# Substitutions in a helical minibinder against an ArsR family regulator

The target was an ArsR family transcriptional regulator from the TACK group of archaea, or possibly one domain of it. Its binding site was largely helical, with aliphatic side chains and tyrosines interspersed with charged residues.

Target sequence: MGEEGEGDISKRLEELSRKLDRIMDRIQLLEMVLLNKPEYAGLIPYLKLARMGISLYDEPLRVISRLRAAELYIREPSIGRDEINRCIIQALALKGPLNISAITREVRLMRGRASRRIIRNRVRRLEGRGVLQQIDGQGKVYKLTGSGHRVATSRHKP

Starting binder sequence: MTKEEKEEWFENMERFILETHERAVEEIKKHVKKGAAKSGNPKAYYAVQDYVLDIYQDLYEDLMEIVELMREESKK

Here is the predicted structure of the unmutated complex.
């Protein structure tokens, strides 16, 4: 009964992503307030440095999000029993979005052999099942569906 | 993934989080120390440092907790 926590980790990741955005916004507002207070204006560069430091936490958050998505997909037996599916999903978790050639190279590193034709066919099937999706305008670059840390790339304008 | 491969992944992720945190902490402390030394109001500089370090610690703990939740879930 208490095992309804399947989405809890994913929710925690989304909440943390929004928390990073809110903290960045609050510090930026403080910088603007201090521009009007000459005795404190010297602190502004240190608040900017703080925001740069906060942005460093984005990378671990993105990787954790992709690992979580990968684990959930691999649990499905129709997906996870196939070694090539597992390798494709793991490659996208570790490296982020990749095109077919890059996926093929990563799978080859994982299992010793990979045919580009076989990888393309499996990627197409995983896409049809909603496991992967193409990134708009990226020329056949694929990412794990629901591995979203979308806000991180638009969050900071220093 | 094998049980050993999974554990290595969690440990590597924890190391990455820790190294990220330590770099952020070191940078703010180093720069605040220099700025405070040149300021007529060093207490304000160290107040900013305290505020920022609390934020960094909170983010570090959040990320580590998530990794631990994932590790515990993987043992089922």
């Amino acid at each position: 009964m208490g095992e309804e926590g399947e989405g809890d980790i994913s929710k925690r990741l989304e909440e943390l992503s929004r928390k990073l955005d809110r903290i960045m916004d609050r510090i930026q507002l403080l910088e603007m307030v201090l521009l009007n207070k000459p005795e404190y204006a010297g602190l502004i560069p240190y608040l900017k440095l703080a925001r740069m430091g906060i942005s460093l936490y984005d990378e671990p958050l993105r990787v954790i999000s992709r690992l979580r998505a990968a684990e959930l997909y691999i649990r499905e037996p129709s997906i996870g029993r196939d070694e090539i599916n597992r390798c494709i999903i793991q490659a996208l978790a570790l490296k982020g979005p990749l095109n077919i050639s890059a996926i093929t190279r990563e799978v080859r590193l994982m299992r010793g052999r990979a045919s580009r034709r076989i990888i393309r066919n499996r990627v197409r099937r995983l896409e049809g099942r909603g496991v992967l999706q193409q990134i708009d305008g990226q020329g056949k670059v694929y990412k794990l569906t629901g591995s979203g840390h979308r806000v991180a790339t638009s969050r900071h304008k220093p | 993934m094998t049980k050993e491969e999974k554990e290595e992944w969690f440990e590597n992720m924890e190391r990455f989080i820790l190294e990220t945190h330590e770099r952020a902490v070191e940078e703010i402390k180093k720069h605040v120390k220099k700025g405070a030394a040149k300021s007529g109001n060093p207490k304000a500089y160290y107040a900013v440092q305290d505020y920022v370090l609390d934020i960094y610690q909170d983010l570090y703990e959040d990320l580590m907790e998530i990794v631990e939740l994932m590790r515990e879930e993987s043992k089922k």

The 76-residue binder had two helices. Helix 1 initially lay along target residues including Leu49, Tyr57 and Pro60, while helix 2 ran from target Tyr40 past Ile54 to Lys19, Arg12 and Ile9. All structures and binding effects were computed rather than measured, and may be mistaken.

## Trial 1: D58W

Carrying D58W, the modelled complex appeared about as stable as that of the starting design, which was retained. Binder Asp58, in helix 2, had formed a salt bridge with target Lys19, whereas tryptophan found no lasting partner. That bridge therefore seemed dispensable, although contacts also shifted elsewhere.

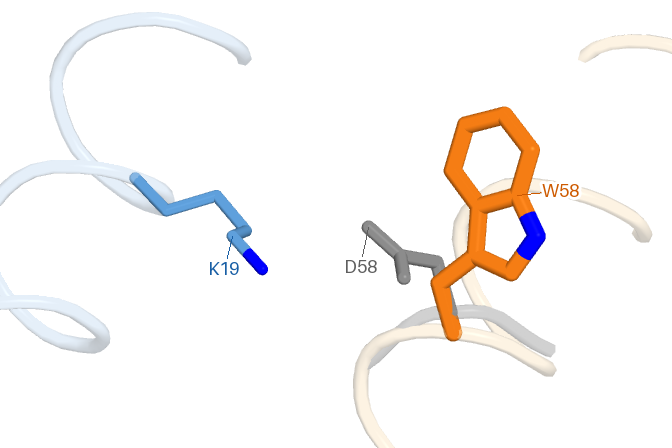
D58W near target Lys19, with the old side chain in gray, the new one in orange and the target residue in blue. In every panel, a dashed line is a polar contact in that particular model; the text counts only contacts that most of the models share.

## Trial 2: H31Y

Predicted binding after H31Y was essentially the same, and the substitution was not kept. At this helix 1 position, histidine and tyrosine both rested against target Tyr46 and Leu49, suggesting that either ring served.

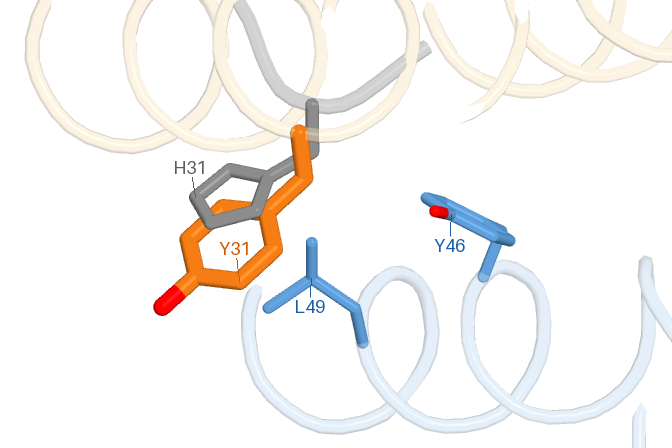
H31Y beside target Tyr46 and Leu49.

## Trial 3: I17L/A44L

Binding with I17L/A44L was predicted to improve, making this the best design so far. In helix 1, Leu17 met target Ile64 where isoleucine had met Pro60. In helix 2, Leu44 lay against target Tyr46 where alanine had touched Tyr40. The leucines plausibly fitted these nonpolar surfaces better, despite the loss of a hydrogen bond from binder Tyr45, but neither was tested alone.

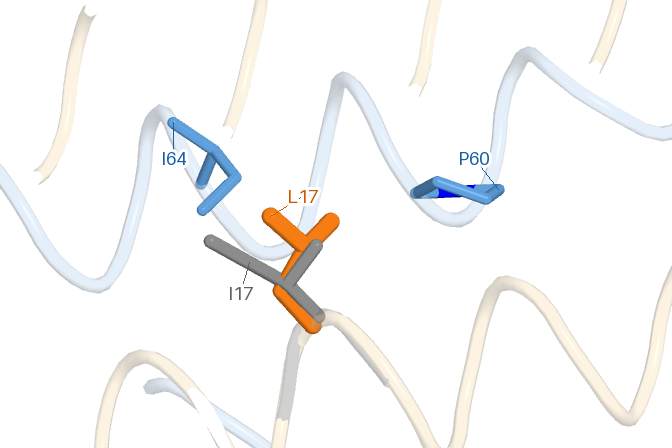
I17L with target Pro60 and Ile64, the old binder superposed on the new pose.

## Trial 4: F16H/I28A

Predicted engagement of the target by the F16H/I28A variant waned, and both helix 1 substitutions were dropped. Binder Phe16 had contacted target Gln90, Leu94 and Met110; histidine met Pro60 instead. Binder Ile28 had covered target Gly53, whereas alanine only grazed Tyr46. Reduced hydrophobic bulk may have mattered, but the loss could not be assigned to either position.

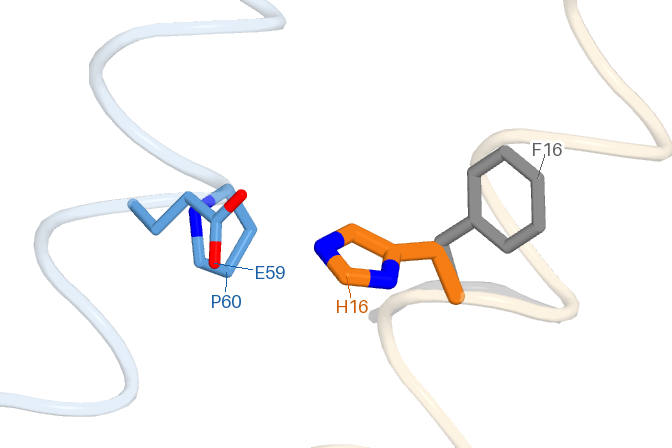
F16H with target Glu59 and Pro60, the old binder superposed on the new pose.

## Trial 5: M70E

Carrying M70E, the modelled complex appeared far less stable than that of the best design so far. Binder Met70, in helix 2, had nestled among target Ile9, Ile64 and Arg68. Glutamate lost Ile64 and formed a salt bridge with Arg68, while binder Glu73 lost its own bridge to that arginine. The new ion pair probably could not repay the cost of placing a charge in nonpolar surroundings, and methionine stayed.

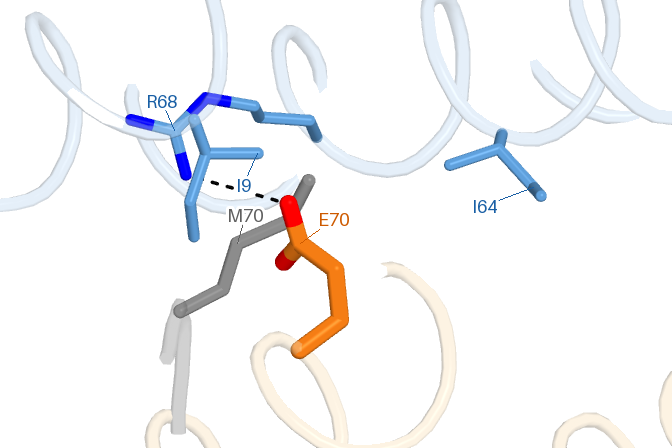
M70E among target Ile9, Ile64 and Arg68.

## Trial 6: I66W/L69Q

Predicted binding after I66W/L69Q was far weaker, and the pair was discarded. In helix 2, Ile66 had contacted target Arg12 and Leu13, and Leu69 had covered target Ile9. The variant could not be placed reliably, so its contacts were unknown. Crowding by tryptophan and the polarity of glutamine were both possible causes.

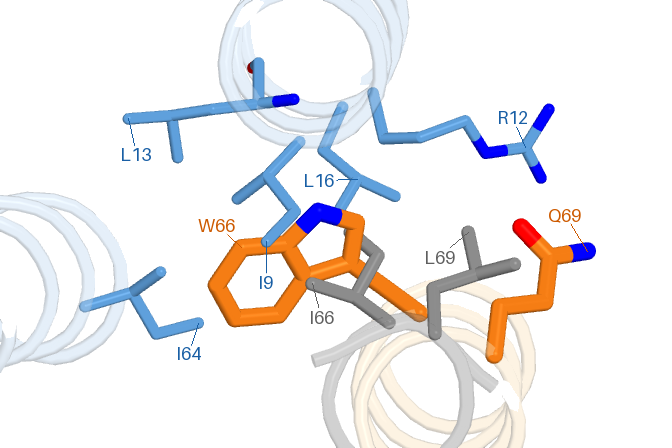
I66W/L69Q with target Ile9, Arg12, Leu13, Leu16 and Ile64.

## Trial 7: I55F

Computed binding with I55F worsened sharply, so isoleucine was retained. Binder Ile55, in helix 2, had spanned target Ile23 and Ile54, but phenylalanine reached only Ile23. Binder His21 also lost its packing against target Tyr57. The flat ring may have fitted poorly in a space suited to a compact, branched side chain.

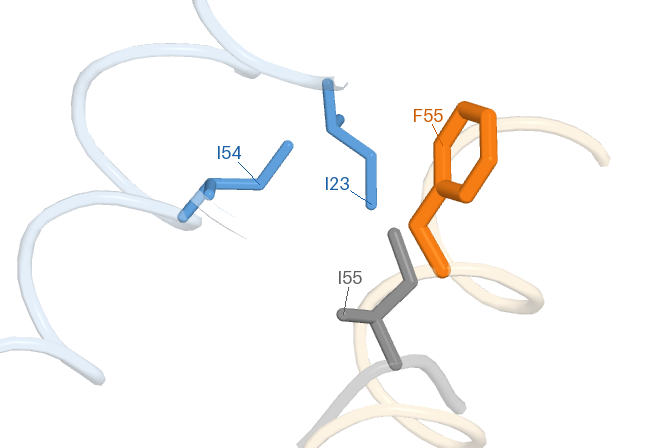
I55F beside target Ile23 and Ile54.

## Trial 8: V32F/E73P

Engagement of the target by the V32F/E73P variant waned in the prediction, and neither substitution was kept. In helix 1, Val32 had only brushed target Leu49, and phenylalanine gained contact with Tyr46. In helix 2, Glu73 had formed salt bridges with target Arg68 and Arg75 and a hydrogen bond to the Glu6 backbone; proline made no stable contact. These losses and proline's tendency to break helices offered the likelier explanation, though the effects were not separated.

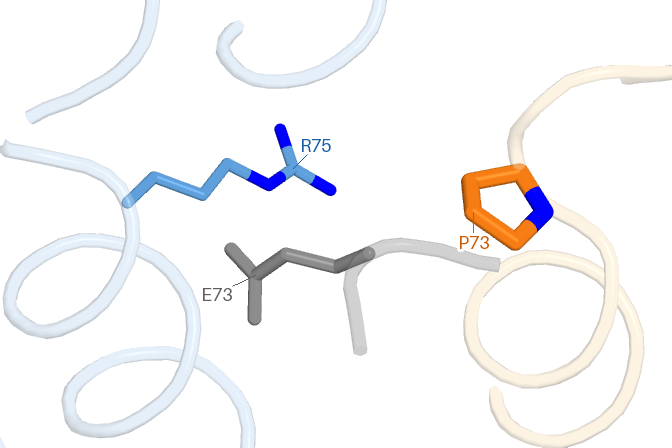
E73P with target Arg75, the old binder superposed on the new pose.

## Trial 9: V48R/Y56L

Carrying V48R/Y56L, the computed complex appeared much less stable, and both helix 2 substitutions were rejected. Binder Val48 had sat against target Tyr46, Leu49 and Ala50; arginine kept only Tyr46 and added a hydrogen bond to the Gly42 backbone. Binder Leu56 still touched target Gly53 and Tyr57 but lacked tyrosine's hydrogen bond to the Gly53 backbone. Either the charge on a nonpolar patch or the missing tyrosine could have been responsible.

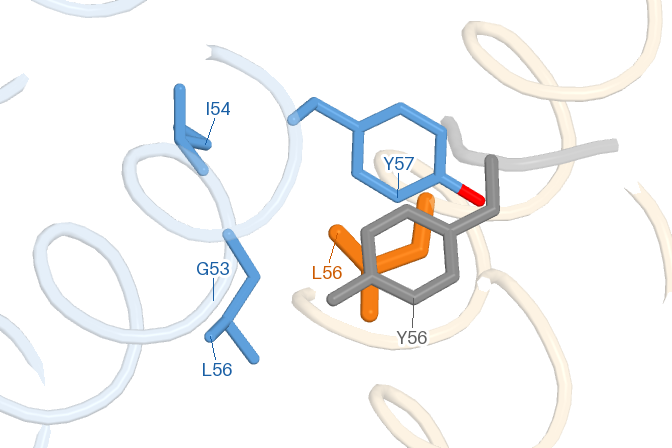
Y56L with target Gly53, Ile54, Leu56 and Tyr57.

## Trial 10: Y56K

Binding after Y56K was predicted to be far weaker, and tyrosine stayed. Lysine preserved both the hydrogen bond to the target Gly53 backbone and the packing with Gly53 and Tyr57, so its own contacts did not explain the result. As in the preceding trial, binder Ala24 shifted from target Tyr57 to Leu56. The broad aromatic ring may have seated the helices in a way that neither lysine nor leucine could.

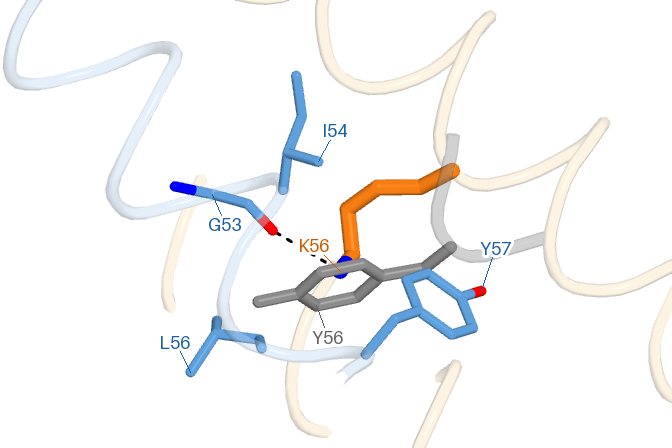
Y56K with target Gly53, Ile54, Leu56 and Tyr57.

## Trial 11: L44P

Modelled binding with L44P worsened, and leucine was kept. Binder Leu44 had leaned on target Tyr46, whereas proline touched Tyr40 and Leu43. Like the original alanine, proline missed Tyr46, suggesting that reaching this ring was useful; it may also have disturbed helix 2.

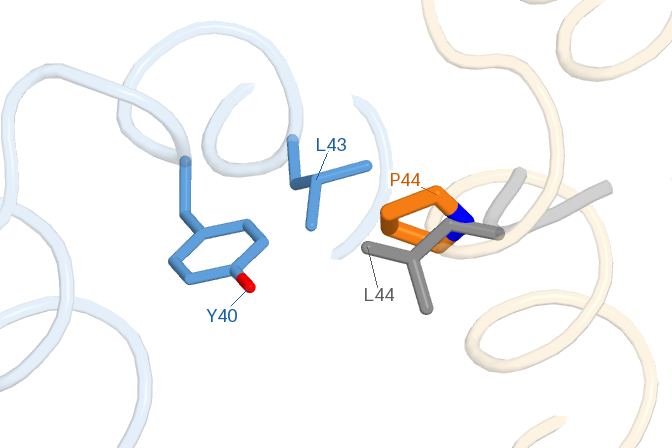
L44P with target Tyr40 and Leu43, the old binder superposed on the new pose.

## Trial 12: L69Y

Computed engagement of the target by the L69Y variant declined, and it was set aside. Tyrosine retained leucine's contact with target Ile9, reached Arg12 and hydrogen-bonded to Asp8. However, binder Glu73 lost its salt bridge with target Arg68, and binder His21 its packing against target Tyr57. Accommodating the larger, more polar side chain may have cost more elsewhere than it gained locally.

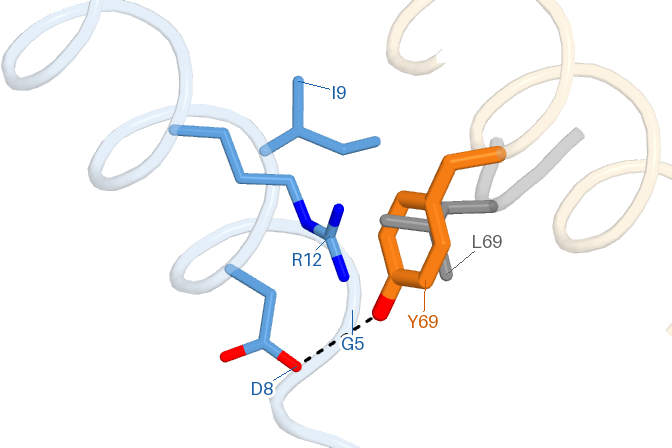
L69Y among target Gly5, Asp8, Ile9 and Arg12.

## Trial 13: W9H/F16D

Carrying W9H/F16D, the modelled complex appeared about as stable as that of the best design so far, which remained in place. In helix 1, Trp9 had touched target Ala70, Glu71, Ile74, Arg86 and Gln90, whereas histidine met only Leu94. Binder Asp16 kept none of phenylalanine's contacts. These large aromatics apparently contributed less than their contacts implied, which pointed tentatively to I28A as the cause of the loss in trial 4.

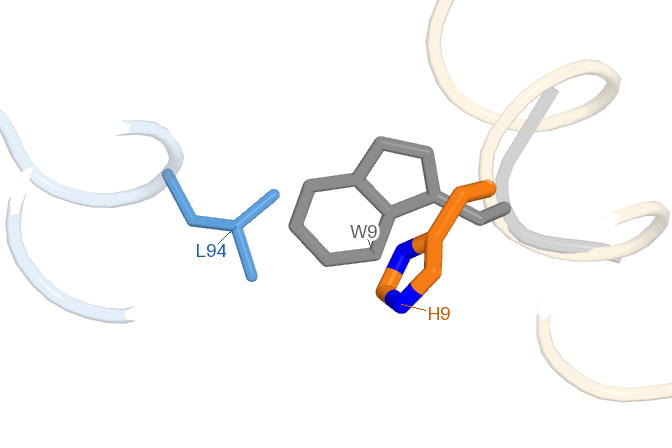
W9H with target Leu94, the old binder superposed on the new pose.

## Trial 14: L59F

Predicted binding after L59F was stronger, and the substitution joined I17L/A44L in the best design so far. Binder Leu59, in helix 2, had contacted target Lys19 and Tyr57. Phenylalanine kept both and extended to target Leu16, Leu20 and Ile23, probably filling a hydrophobic space that leucine had left partly empty.

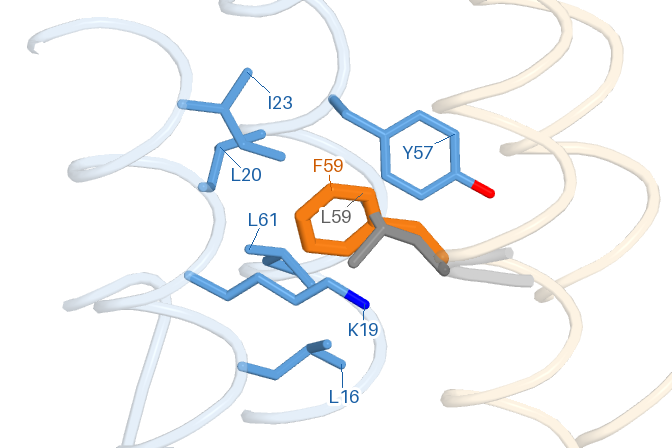
L59F among target Leu16, Lys19, Leu20, Ile23, Tyr57 and Leu61.

## Trial 15: E27K/S74F

Binding with E27K/S74F roughly held in the prediction, and the pair was not adopted. Position 27, in helix 1, touched target Leu56 with either charge. At the end of helix 2, Ser74 had scarcely reached target Glu71 and Arg75, while phenylalanine lay against Ile74 and Arg75. This added peripheral contact brought no evident net benefit.

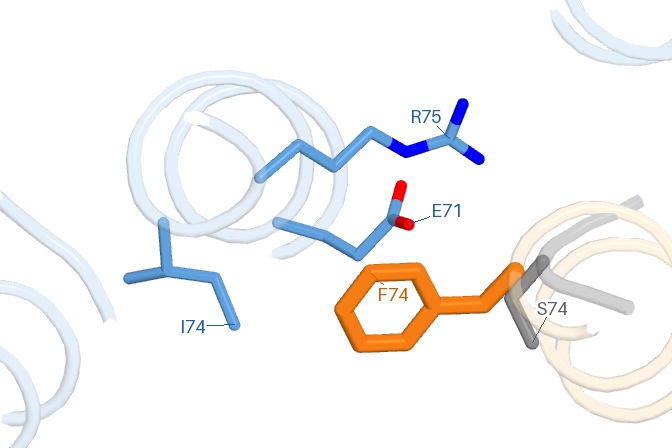
S74F near target Glu71, Ile74 and Arg75.

## Trial 16: L17M/D62T

Predicted engagement of the target by the L17M/D62T variant fell steeply, and it was discarded. Binder Leu17 had fitted against target Val63, Ile64 and Leu67, while Asp62, in helix 2, had touched target Leu16 and formed a salt bridge with Lys19. No dependable arrangement emerged for the variant. Removal of the charge, a poorer fit of methionine, or both may have contributed.

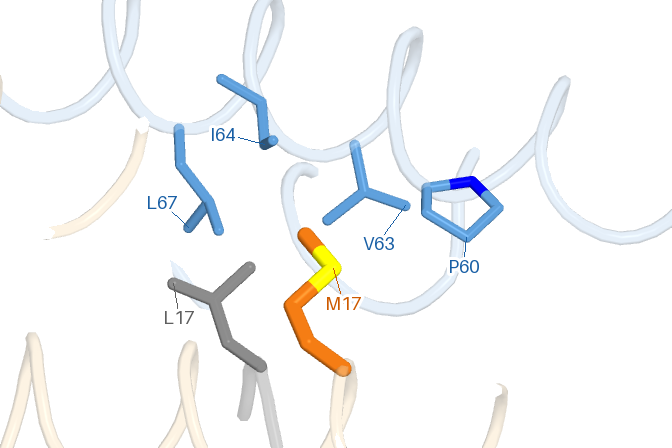
L17M with target Pro60, Val63, Ile64 and Leu67.

## The final design and what the predictions favored

The best design overall carried I17L/A44L/L59F. It was predicted to bind better than the starting design, and its interface was modelled with confidence.

Final binder sequence: MTKEEKEEWFENMERFLLETHERAVEEIKKHVKKGAAKSGNPKLYYAVQDYVLDIYQDFYEDLMEIVELMREESKK

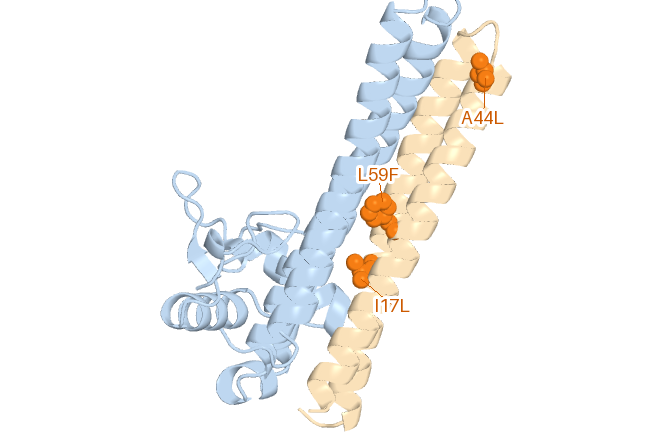
The whole final complex, with the target in pale blue, the binder in pale orange and the side chains changed by I17L/A44L/L59F as orange spheres.

The predictions favored a closely fitted hydrophobic face on binder helix 2. Aromatic rings suited position 59, beside target Leu16, Leu20 and Ile23, and position 56, where tyrosine covered target Gly53 and Tyr57. Aliphatic side chains were preferred elsewhere on that face: leucine at 44 and 69, isoleucine at 55 and methionine at 70. Paired substitutions gave less certain support to binder Leu17, Ile28, Val48 and Ile66, and to acidic residues at 62, facing target Lys19, and 73, facing target Arg68 and Arg75.

Binder positions 9, 16, 27, 31, 58 and 74 each tolerated a substitution without predicted gain. The predictions disfavored glutamate at 70, lysine at 56, proline in helix 2 and aromatic rings at 55 or 69. They favored added bulk where it appeared to fill nonpolar space while leaving the surrounding interface largely intact.